How changes to a nanobody play out against the transcriptional regulator MraZ

The nanobody covers a mostly helical face of MraZ, plus a short loop beside it. Much of that surface is greasy, with leucine, phenylalanine and valine side chains, and acidic and amide residues are scattered around them. The target is the transcriptional regulator MraZ from an unclassified Chloroflexota bacterium. Every structure and every effect on binding described here comes out of a prediction model, not a lab experiment.

Target sequence (MraZ): MFIGSYEHTIDVKGRMAVPSRFREQLGEVMYVTRWLDKCLALYPESEFKKISDKLAALSQADVNARNFRRLFFSEATEVVPDKQGRINIAARLRQFAGISADDAQVIVVGVDNYIEIWALDAWNEAQDAVEENADSMAESLAKLGVF

Starting nanobody: EVQLVESGGGLVQPGGSLRLSCAASGRTSTISMMAWFRQAPGQEREFVAGILVHLGFTLYADSVRGRFTNSRDNSKNTLYLQMNSLRAEDTAVYYCAAQVVALFLDFTPEEAYNYWGQGTLVTVSS

This is the structural model for those sequences.
Amino acid sequence: MFIGSYEHTIDVKGRMAVPSRFREQLGEVMYVTRWLDKCLALYPESEFKKISDKLAALSQADVNARNFRRLFFSEATEVVPDKQGRINIAARLRQFAGISADDAQVIVVGVDNYIEIWALDAWNEAQDAVEENADSMAESLAKLGVF
Amino acid sequence: EVQLVESGGGLVQPGGSLRLSCAASGRTSTISMMAWFRQAPGQEREFVAGILVHLGFTLYADSVRGRFTNSRDNSKNTLYLQMNSLRAEDTAVYYCAAQVVALFLDFTPEEAYNYWGQGTLVTVSS
């Protein structure tokens, strides 16, 4: 279970230290991919496999799910942390997330079974949008049966 | 806050083509998803096509797949729906919708969308 948020930086070579609290839970092999918001998703291997299995099952009956599965896996990269616990985030992924080469401040956010990596300014904008829309989002969740 | 304005509706003959536009303004950087819905008289609003804004992934209702193309011009914050091979059953008011910050992977329920345009009428008739 990944909980909390941590300010980190990405160096000029594209390396980011994994928060020490997350390192044991992530294991030796991780997967980084583009996500639904302007951020990256970081998965331990076991959780990435669970997503793979769910998308494969849905793809049997749903053309949109089949197409999403192709997109999701074609953009994912396998990363292994170095001895200092750093992972390399490819330039293409950093560009997608709006992570600057010069001032690469990021927020590393635990989201229960996976981790999100956000450029600091993108994170702040997203949090403002959540606050502005909190009542509408709560109503949507109730109508969709999440609660 | 996000504002959505649709345009491009009109009268067209069966087999014809029409292109709808949805211009987004306001705090558009937080939009995670955009979609087209439509509502024929006496019917519930139904999903037509959607796009994951940051991934560029497009998806379609089965009834329009192959005939409609959903696309987005990021520089103009504008969503397009190219409708080809139009049929009488495509007659409806078409709505543009947007979700800020991704809440679900399921795009088809109208409840997933925070912002809506006023709609543009498409009539397909001889």

Numbering simply counts along each chain, so it won't match the usual antibody schemes. Residues of the target always carry the word MraZ; all others belong to the binder. At the start, Arg27 in CDR1 forms a salt bridge with MraZ Glu132, CDR2 lies over the greasy patch around MraZ Phe68, Leu71 and Phe96, and CDR3 runs from MraZ Leu36 to MraZ Leu144.

The first mutant is Val100Ser + Ala102Tyr, both in CDR3. Val100 only grazes MraZ Asn133 and Met137, while Ala102 sits against MraZ Leu36 and its backbone hydrogen-bonds to MraZ Asp37. Predicted binding is weaker, so the starting design remains the current lead. The model gives no reliable placement for the new residues. Perhaps the large tyrosine lacks room where a small alanine fits.

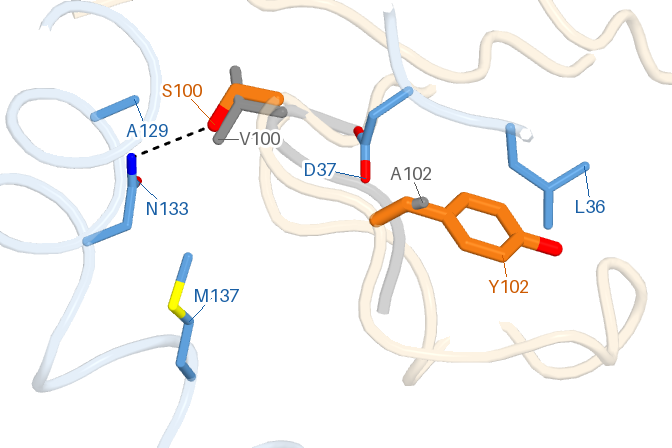
Close-up of Ala102Tyr and Val100Ser near MraZ Leu36, Asp37, Ala129, Asn133 and Met137, with the old side chains gray, the new ones orange and the target's residues blue. Throughout, dashed lines are the polar contacts of just the one model drawn; the text follows the consensus of the predictions, so the two can differ.

Next comes Ser29Tyr + His54Tyr. Ser29, in CDR1, hydrogen-bonds to MraZ Glu125; His54, in CDR2, nestles among MraZ Asp37, Lys38 and Phe96. By the model, this mutant is less likely to bind, and the lead stays put. Neither tyrosine gets a pose worth trusting, so the contacts don't explain the drop. Both replacements are bulkier, which may be part of it.

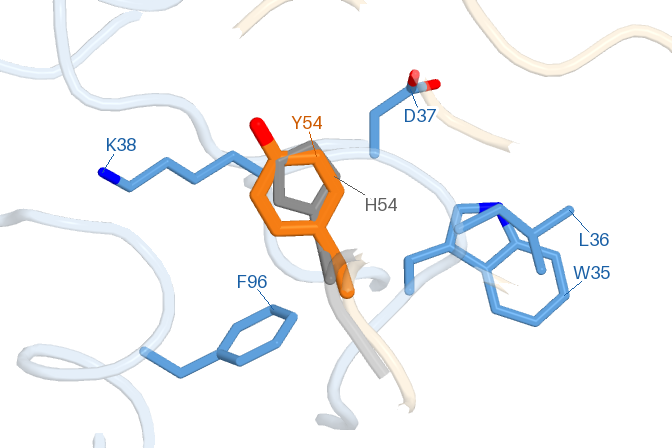
Close-up of His54Tyr with MraZ Trp35, Leu36, Asp37, Lys38 and Phe96.

Arg27Leu + Ser29Asn + Ser32Asp + Leu103Val changes three CDR1 positions and one in CDR3. Arg27 has its salt bridge with MraZ Glu132 and Ser29 its hydrogen bond to MraZ Glu125; Ser32 lies loosely near MraZ Leu36 and Asp37, and Leu103 near MraZ Met137. The mutations together are expected to reduce affinity sharply, and the current lead is kept. No dependable new contacts can be read. A likely contributor is Arg27Leu, since leucine has no charge to pair with MraZ Glu132.

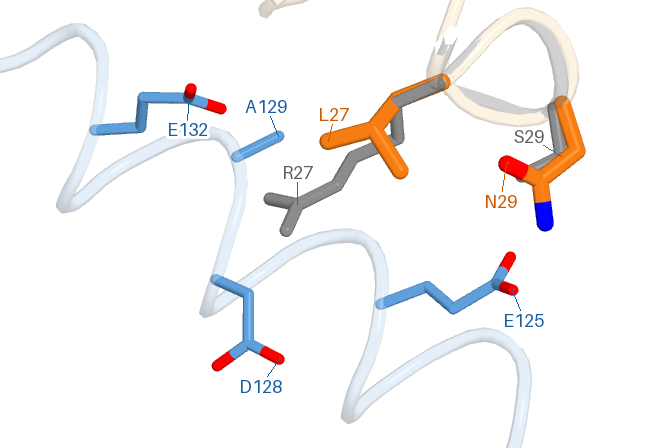
Close-up of Arg27Leu and Ser29Asn, laid onto the earlier design's pose, with MraZ Glu125, Asp128, Ala129 and Glu132.

Then Thr28Gly + Leu59Tyr + Ala112Met + Asn114Gly. Thr28 and Ala112 have no steady contact with the target, Leu59 rests on MraZ Asn64, and Asn114 lightly meets MraZ Asn133, Ser136 and Met137. Predicted binding is stronger, and this mutant becomes the current lead. Met112 now reaches MraZ Leu144, Tyr59 stays on MraZ Asn64, and the unchanged Ser32 gains a hydrogen bond to MraZ Asp37. The longer, greasy methionine probably adds useful hydrophobic contact, though four mutations share the credit.

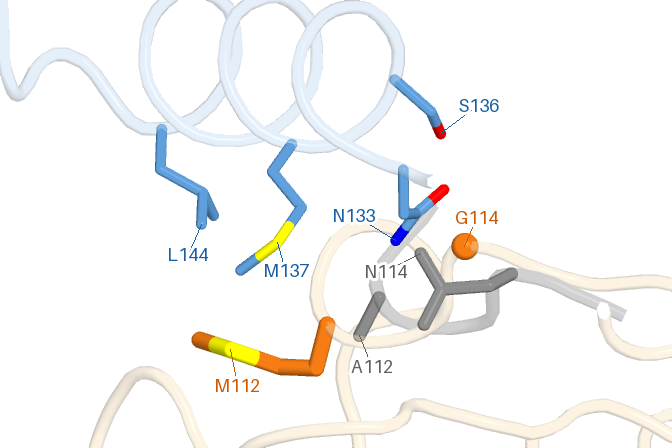
Close-up of Asn114Gly and Ala112Met with MraZ Asn133, Ser136, Met137 and Leu144.

Phe57Ser + Tyr59His stays within CDR2. Phe57 covers MraZ Asn67, Phe68 and Leu71, and Tyr59 leans on MraZ Asn64. The model makes this mutant much less likely to bind, so the lead doesn't change. His59 gains a hydrogen bond to MraZ Asn64, but Ser57 only skims MraZ Phe68 and Leu71, and Leu55 loses touch with MraZ Leu71. A small, polar serine presumably can't replace the phenylalanine's greasy surface.

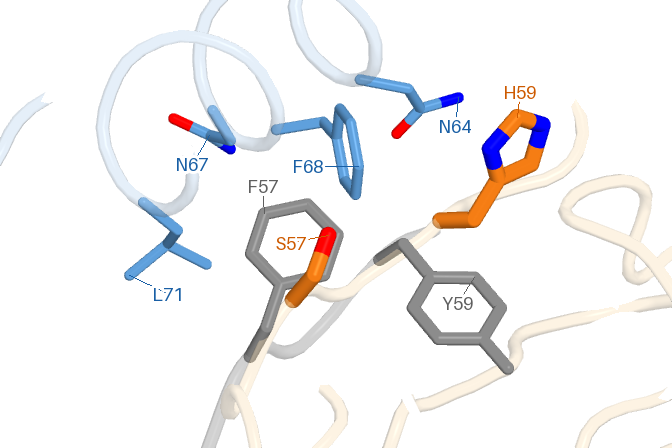
Close-up of Phe57Ser and Tyr59His with MraZ Asn64, Asn67, Phe68 and Leu71.

The same loop changes again in His54Trp + Phe57Val. His54 still contacts MraZ Asp37, Lys38 and Phe96, and Phe57 still covers MraZ Asn67, Phe68 and Leu71. Affinity is expected to fall a long way, and the current lead holds. The modelled placement is too uncertain to list new contacts. Valine is greasy but much smaller than phenylalanine, so it may leave part of the patch uncovered; the tryptophan's share is unclear.

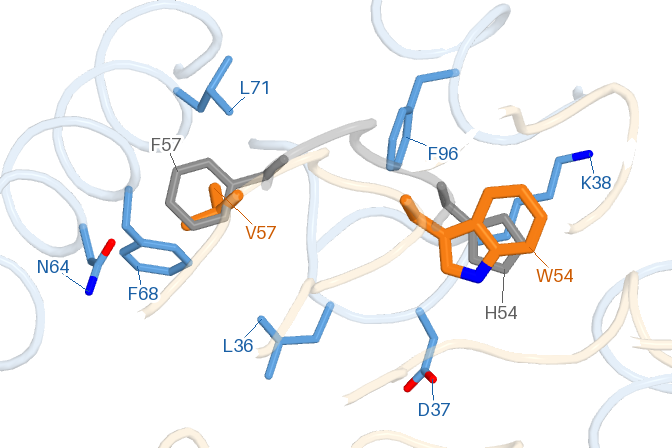
Close-up of His54Trp and Phe57Val with MraZ Leu36, Asp37, Lys38, Asn64, Phe68, Leu71 and Phe96.

Ser29Glu + Phe104Ser + Leu105Tyr + Gly114Lys is mostly a CDR3 mutant. Ser29 hydrogen-bonds to MraZ Glu125, Phe104 sits on MraZ Leu141, Leu144 and Val146, Leu105 on MraZ Trp35, Leu36 and Phe68, and Gly114 just meets MraZ Ser136. Predicted binding is weaker, and the lead survives. Lys114 does pick up hydrogen bonds to MraZ Asn133 and to the backbone of MraZ Glu132. Ser104 and Tyr105, however, keep only loose contacts, and the lost hydrophobic contact probably outweighs the gain.

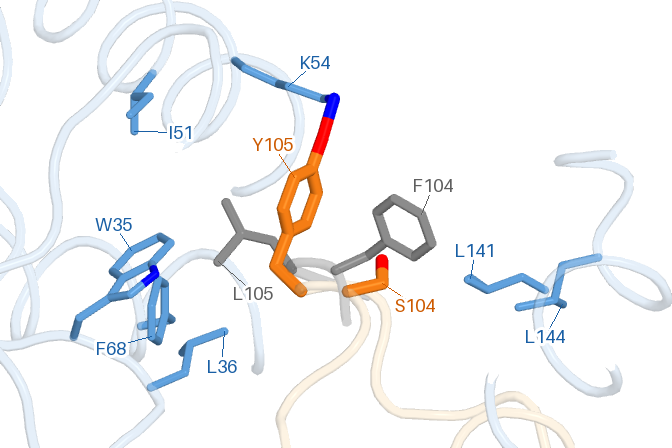
Close-up of Leu105Tyr and Phe104Ser with MraZ Trp35, Leu36, Ile51, Lys54, Phe68, Leu141 and Leu144.

In Arg27Met + Leu55Ile + Phe107Leu + Tyr115Gly, four contacting residues change. Arg27 pairs with MraZ Glu132, Leu55 fills the space between MraZ Arg34, Trp35, Leu36, Leu71 and Phe96, Phe107 touches MraZ Leu36, and Tyr115 hydrogen-bonds to MraZ Asn133. The model predicts far weaker binding, and the current lead remains. It offers no trustworthy view of the new side chains. Losing the positive charge opposite MraZ Glu132 is one plausible cause among four.

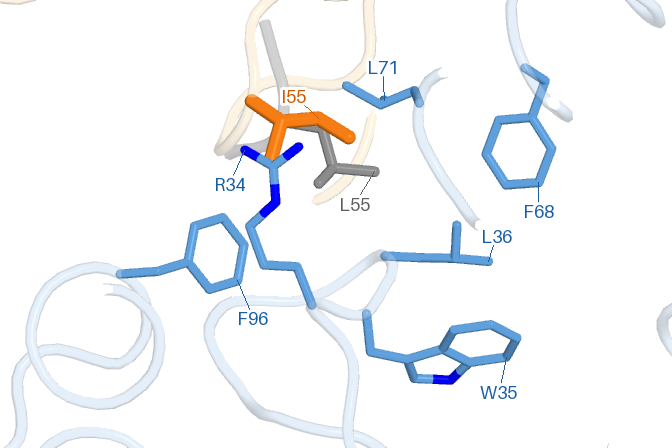
Close-up of Leu55Ile, laid onto the earlier design's pose, with MraZ Arg34, Trp35, Leu36, Phe68, Leu71 and Phe96.

Gly28Thr + Leu105Gly + Asp106Asn + Glu111Gly follows. Gly28 and Asp106 have no steady contact; Leu105 lies on MraZ Trp35, Leu36 and Phe68; Glu111 sits against MraZ Lys143 and Leu144, with its backbone hydrogen-bonded to MraZ Ser140. Predicted binding is about the same, so the lead is not replaced. Gly111 keeps the backbone bond, Gly105 touches nothing steadily, and Phe104 swings over to MraZ Trp35, Leu36 and Phe68. That shift likely makes up for the missing leucine.

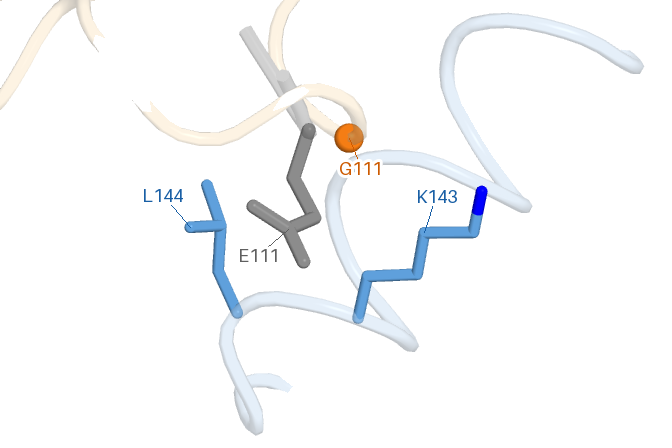
Close-up of Glu111Gly with MraZ Lys143 and Leu144.

Phe107Trp + Tyr115Lys is next, both in CDR3. Phe107 touches MraZ Leu36, and Tyr115 hydrogen-bonds to MraZ Asn133. This mutant is more likely to bind, by the model, and takes over as the current lead. Trp107 now lies on MraZ Phe68, Lys115 keeps the hydrogen bond to MraZ Asn133, and Phe104 again moves onto MraZ Trp35, Leu36 and Phe68. The extra aromatic surface near MraZ Phe68 may help, but the two mutations can't be separated.

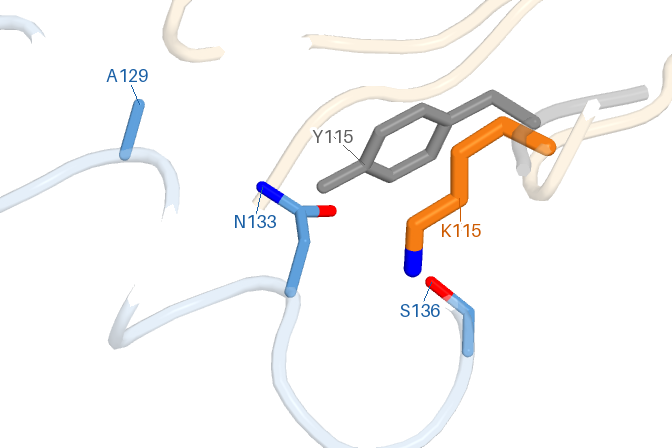
Close-up of Tyr115Lys with MraZ Ala129, Asn133 and Ser136.

Phe104Asp + Trp107Glu puts acids at two aromatic positions. Phe104 rests on MraZ Trp35, Leu36 and Phe68, and Trp107 on MraZ Phe68. Affinity is expected to be greatly reduced, and the lead stands. No firm pose shows where the acids go. Negative charges are probably a poor match for such a greasy patch.

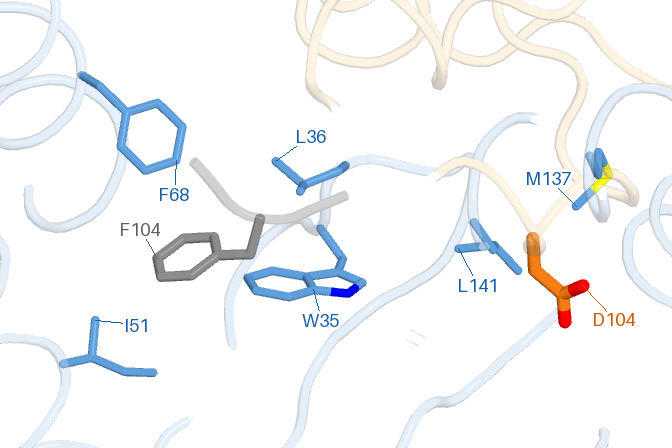
Close-up of Phe104Asp, laid onto the earlier design's pose, with MraZ Trp35, Leu36, Ile51, Phe68, Met137 and Leu141.

Tyr113Leu + Gly114Tyr works at the far end of CDR3. Both old residues make only light contact, Tyr113 with MraZ Ser140 and Gly114 with MraZ Ser136 and Ser140. Even so, predicted binding is much weaker, and the current lead stays. The new arrangement isn't resolved with any confidence. A big ring in place of glycine may crowd this close-fitting spot.

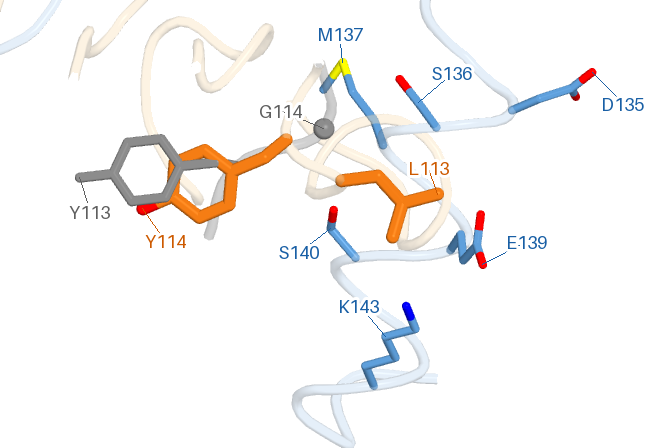
Close-up of Gly114Tyr and Tyr113Leu, laid onto the earlier design's pose, with MraZ Asp135, Ser136, Met137, Glu139, Ser140 and Lys143.

With Tyr59Leu + Trp107Asn, position 59 returns to its starting residue. Tyr59 leans on MraZ Asn64 and Trp107 on MraZ Phe68. By the model the mutant is far less likely to bind, so nothing is carried forward. New contacts can't be read with confidence. Asparagine is small and polar, so it probably makes a poor partner for MraZ Phe68.

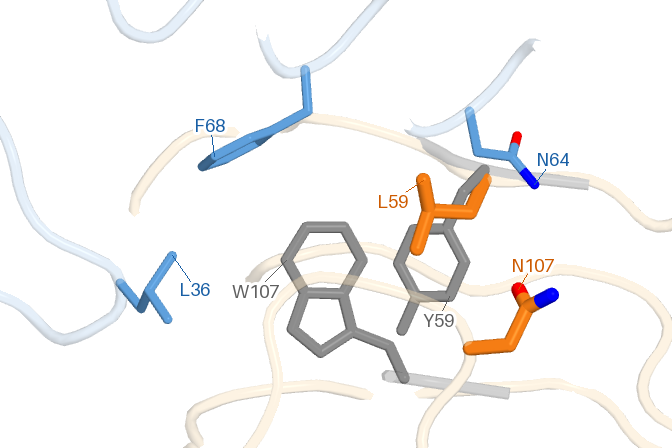
Close-up of Tyr59Leu and Trp107Asn, laid onto the earlier design's pose, with MraZ Leu36, Asn64 and Phe68.

Ile31Thr + Leu103His changes two residues at the edge of the interface. Ile31 has no steady contact, and Leu103 only brushes MraZ Leu36 and Leu144. The pair is expected to enhance affinity and becomes the current lead. Neither new side chain gains a firm contact. Instead, the backbones of Val2 and Gly28 now hydrogen-bond to MraZ Asn133, and Thr30 hydrogen-bonds to MraZ Glu125, while Glu1 loses its backbone bond to MraZ Glu132. The benefit may come from this resettling around CDR1.

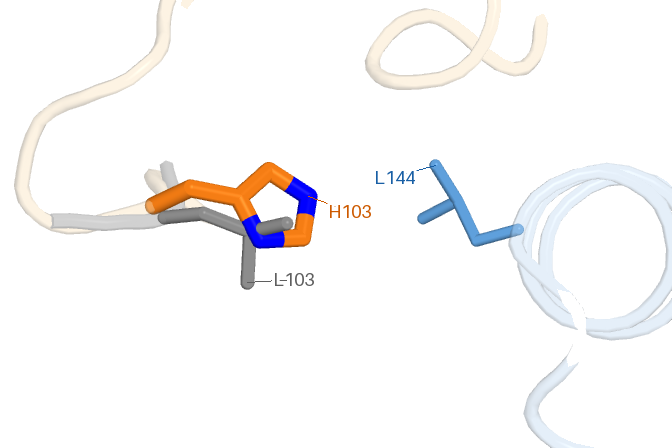
Close-up of Leu103His with MraZ Leu144.

Gly28Ala + Phe104Tyr makes two small-looking changes. Gly28's backbone hydrogen-bonds to MraZ Asn133, and Phe104 is surrounded by MraZ Trp35, Leu36, Ile51, Leu55 and Phe68. Predicted binding drops heavily, and the lead is retained. Tyr104 keeps only MraZ Trp35 and Leu36, and the backbone bond at 28 disappears, as does Thr30's bond to MraZ Glu125. The tyrosine's polar hydroxyl probably sits badly in greasy surroundings.

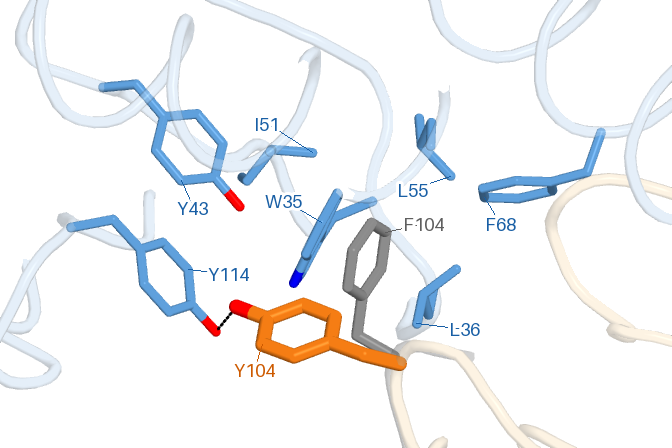
Close-up of Phe104Tyr with MraZ Trp35, Leu36, Tyr43, Ile51, Leu55, Phe68 and Tyr114.

Tyr59Phe + Tyr113Asn alters one residue in CDR2 and one in CDR3. Tyr59 rests on MraZ Asn64, and Tyr113 lightly meets MraZ Ser140. The model expects a large loss of affinity, and the current lead is unchanged. It gives no reliable pose, and the old contacts don't account for so large a drop.

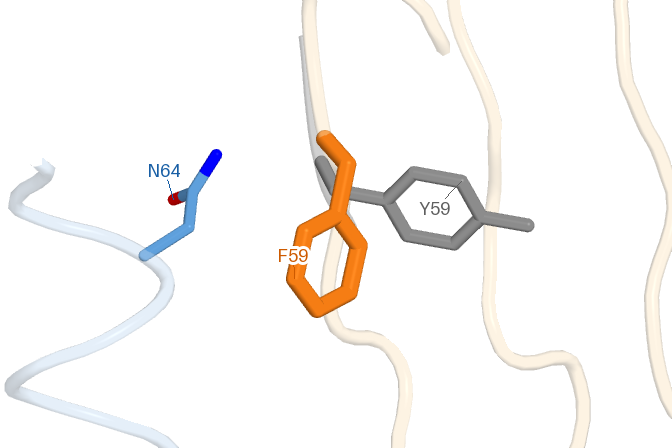
Close-up of Tyr59Phe with MraZ Asn64.

The best design overall is therefore the Ile31Thr + Leu103His mutant, which also carries Thr28Gly, Leu59Tyr, Ala112Met, Asn114Gly, Phe107Trp and Tyr115Lys. Its predicted binding is far stronger than the starting design's.

Final nanobody: EVQLVESGGGLVQPGGSLRLSCAASGRGSTTSMMAWFRQAPGQEREFVAGILVHLGFTYYADSVRGRFTNSRDNSKNTLYLQMNSLRAEDTAVYYCAAQVVAHFLDWTPEEMYGKWGQGTLVTVSS

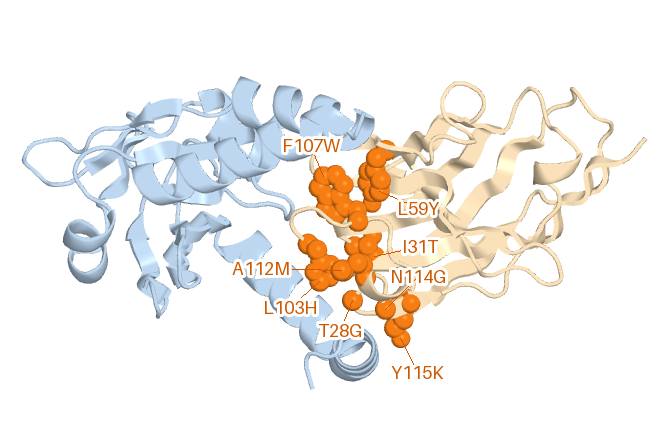
The whole final complex, with the target pale blue, the binder pale orange and the side chains that differ from the start shown as orange spheres.

What does this target want from a binder? No mutation was tested alone, so these are leanings in the predictions rather than rules. They favor a positive charge at 27, facing MraZ Glu132; both greasy replacements there came in mutants that lost heavily. They favor Leu55 and a full-sized aromatic at 57 over the greasy patch, with His54 kept beside MraZ Asp37 and Phe96. In CDR3, they favor phenylalanine at 104 and tryptophan at 107 around MraZ Phe68; acids and small polar residues look like poor choices at both, and even tyrosine at 104 is doubtful. Methionine at 112 and lysine at 115 belong to the best design and suit MraZ Leu144 and Asn133. Small residues seem safest at 102 and 114. Tyrosine at 59 is worth keeping, though the reason is unclear. Positions 105 and 111 look more forgiving, since glycine at both left the prediction about level.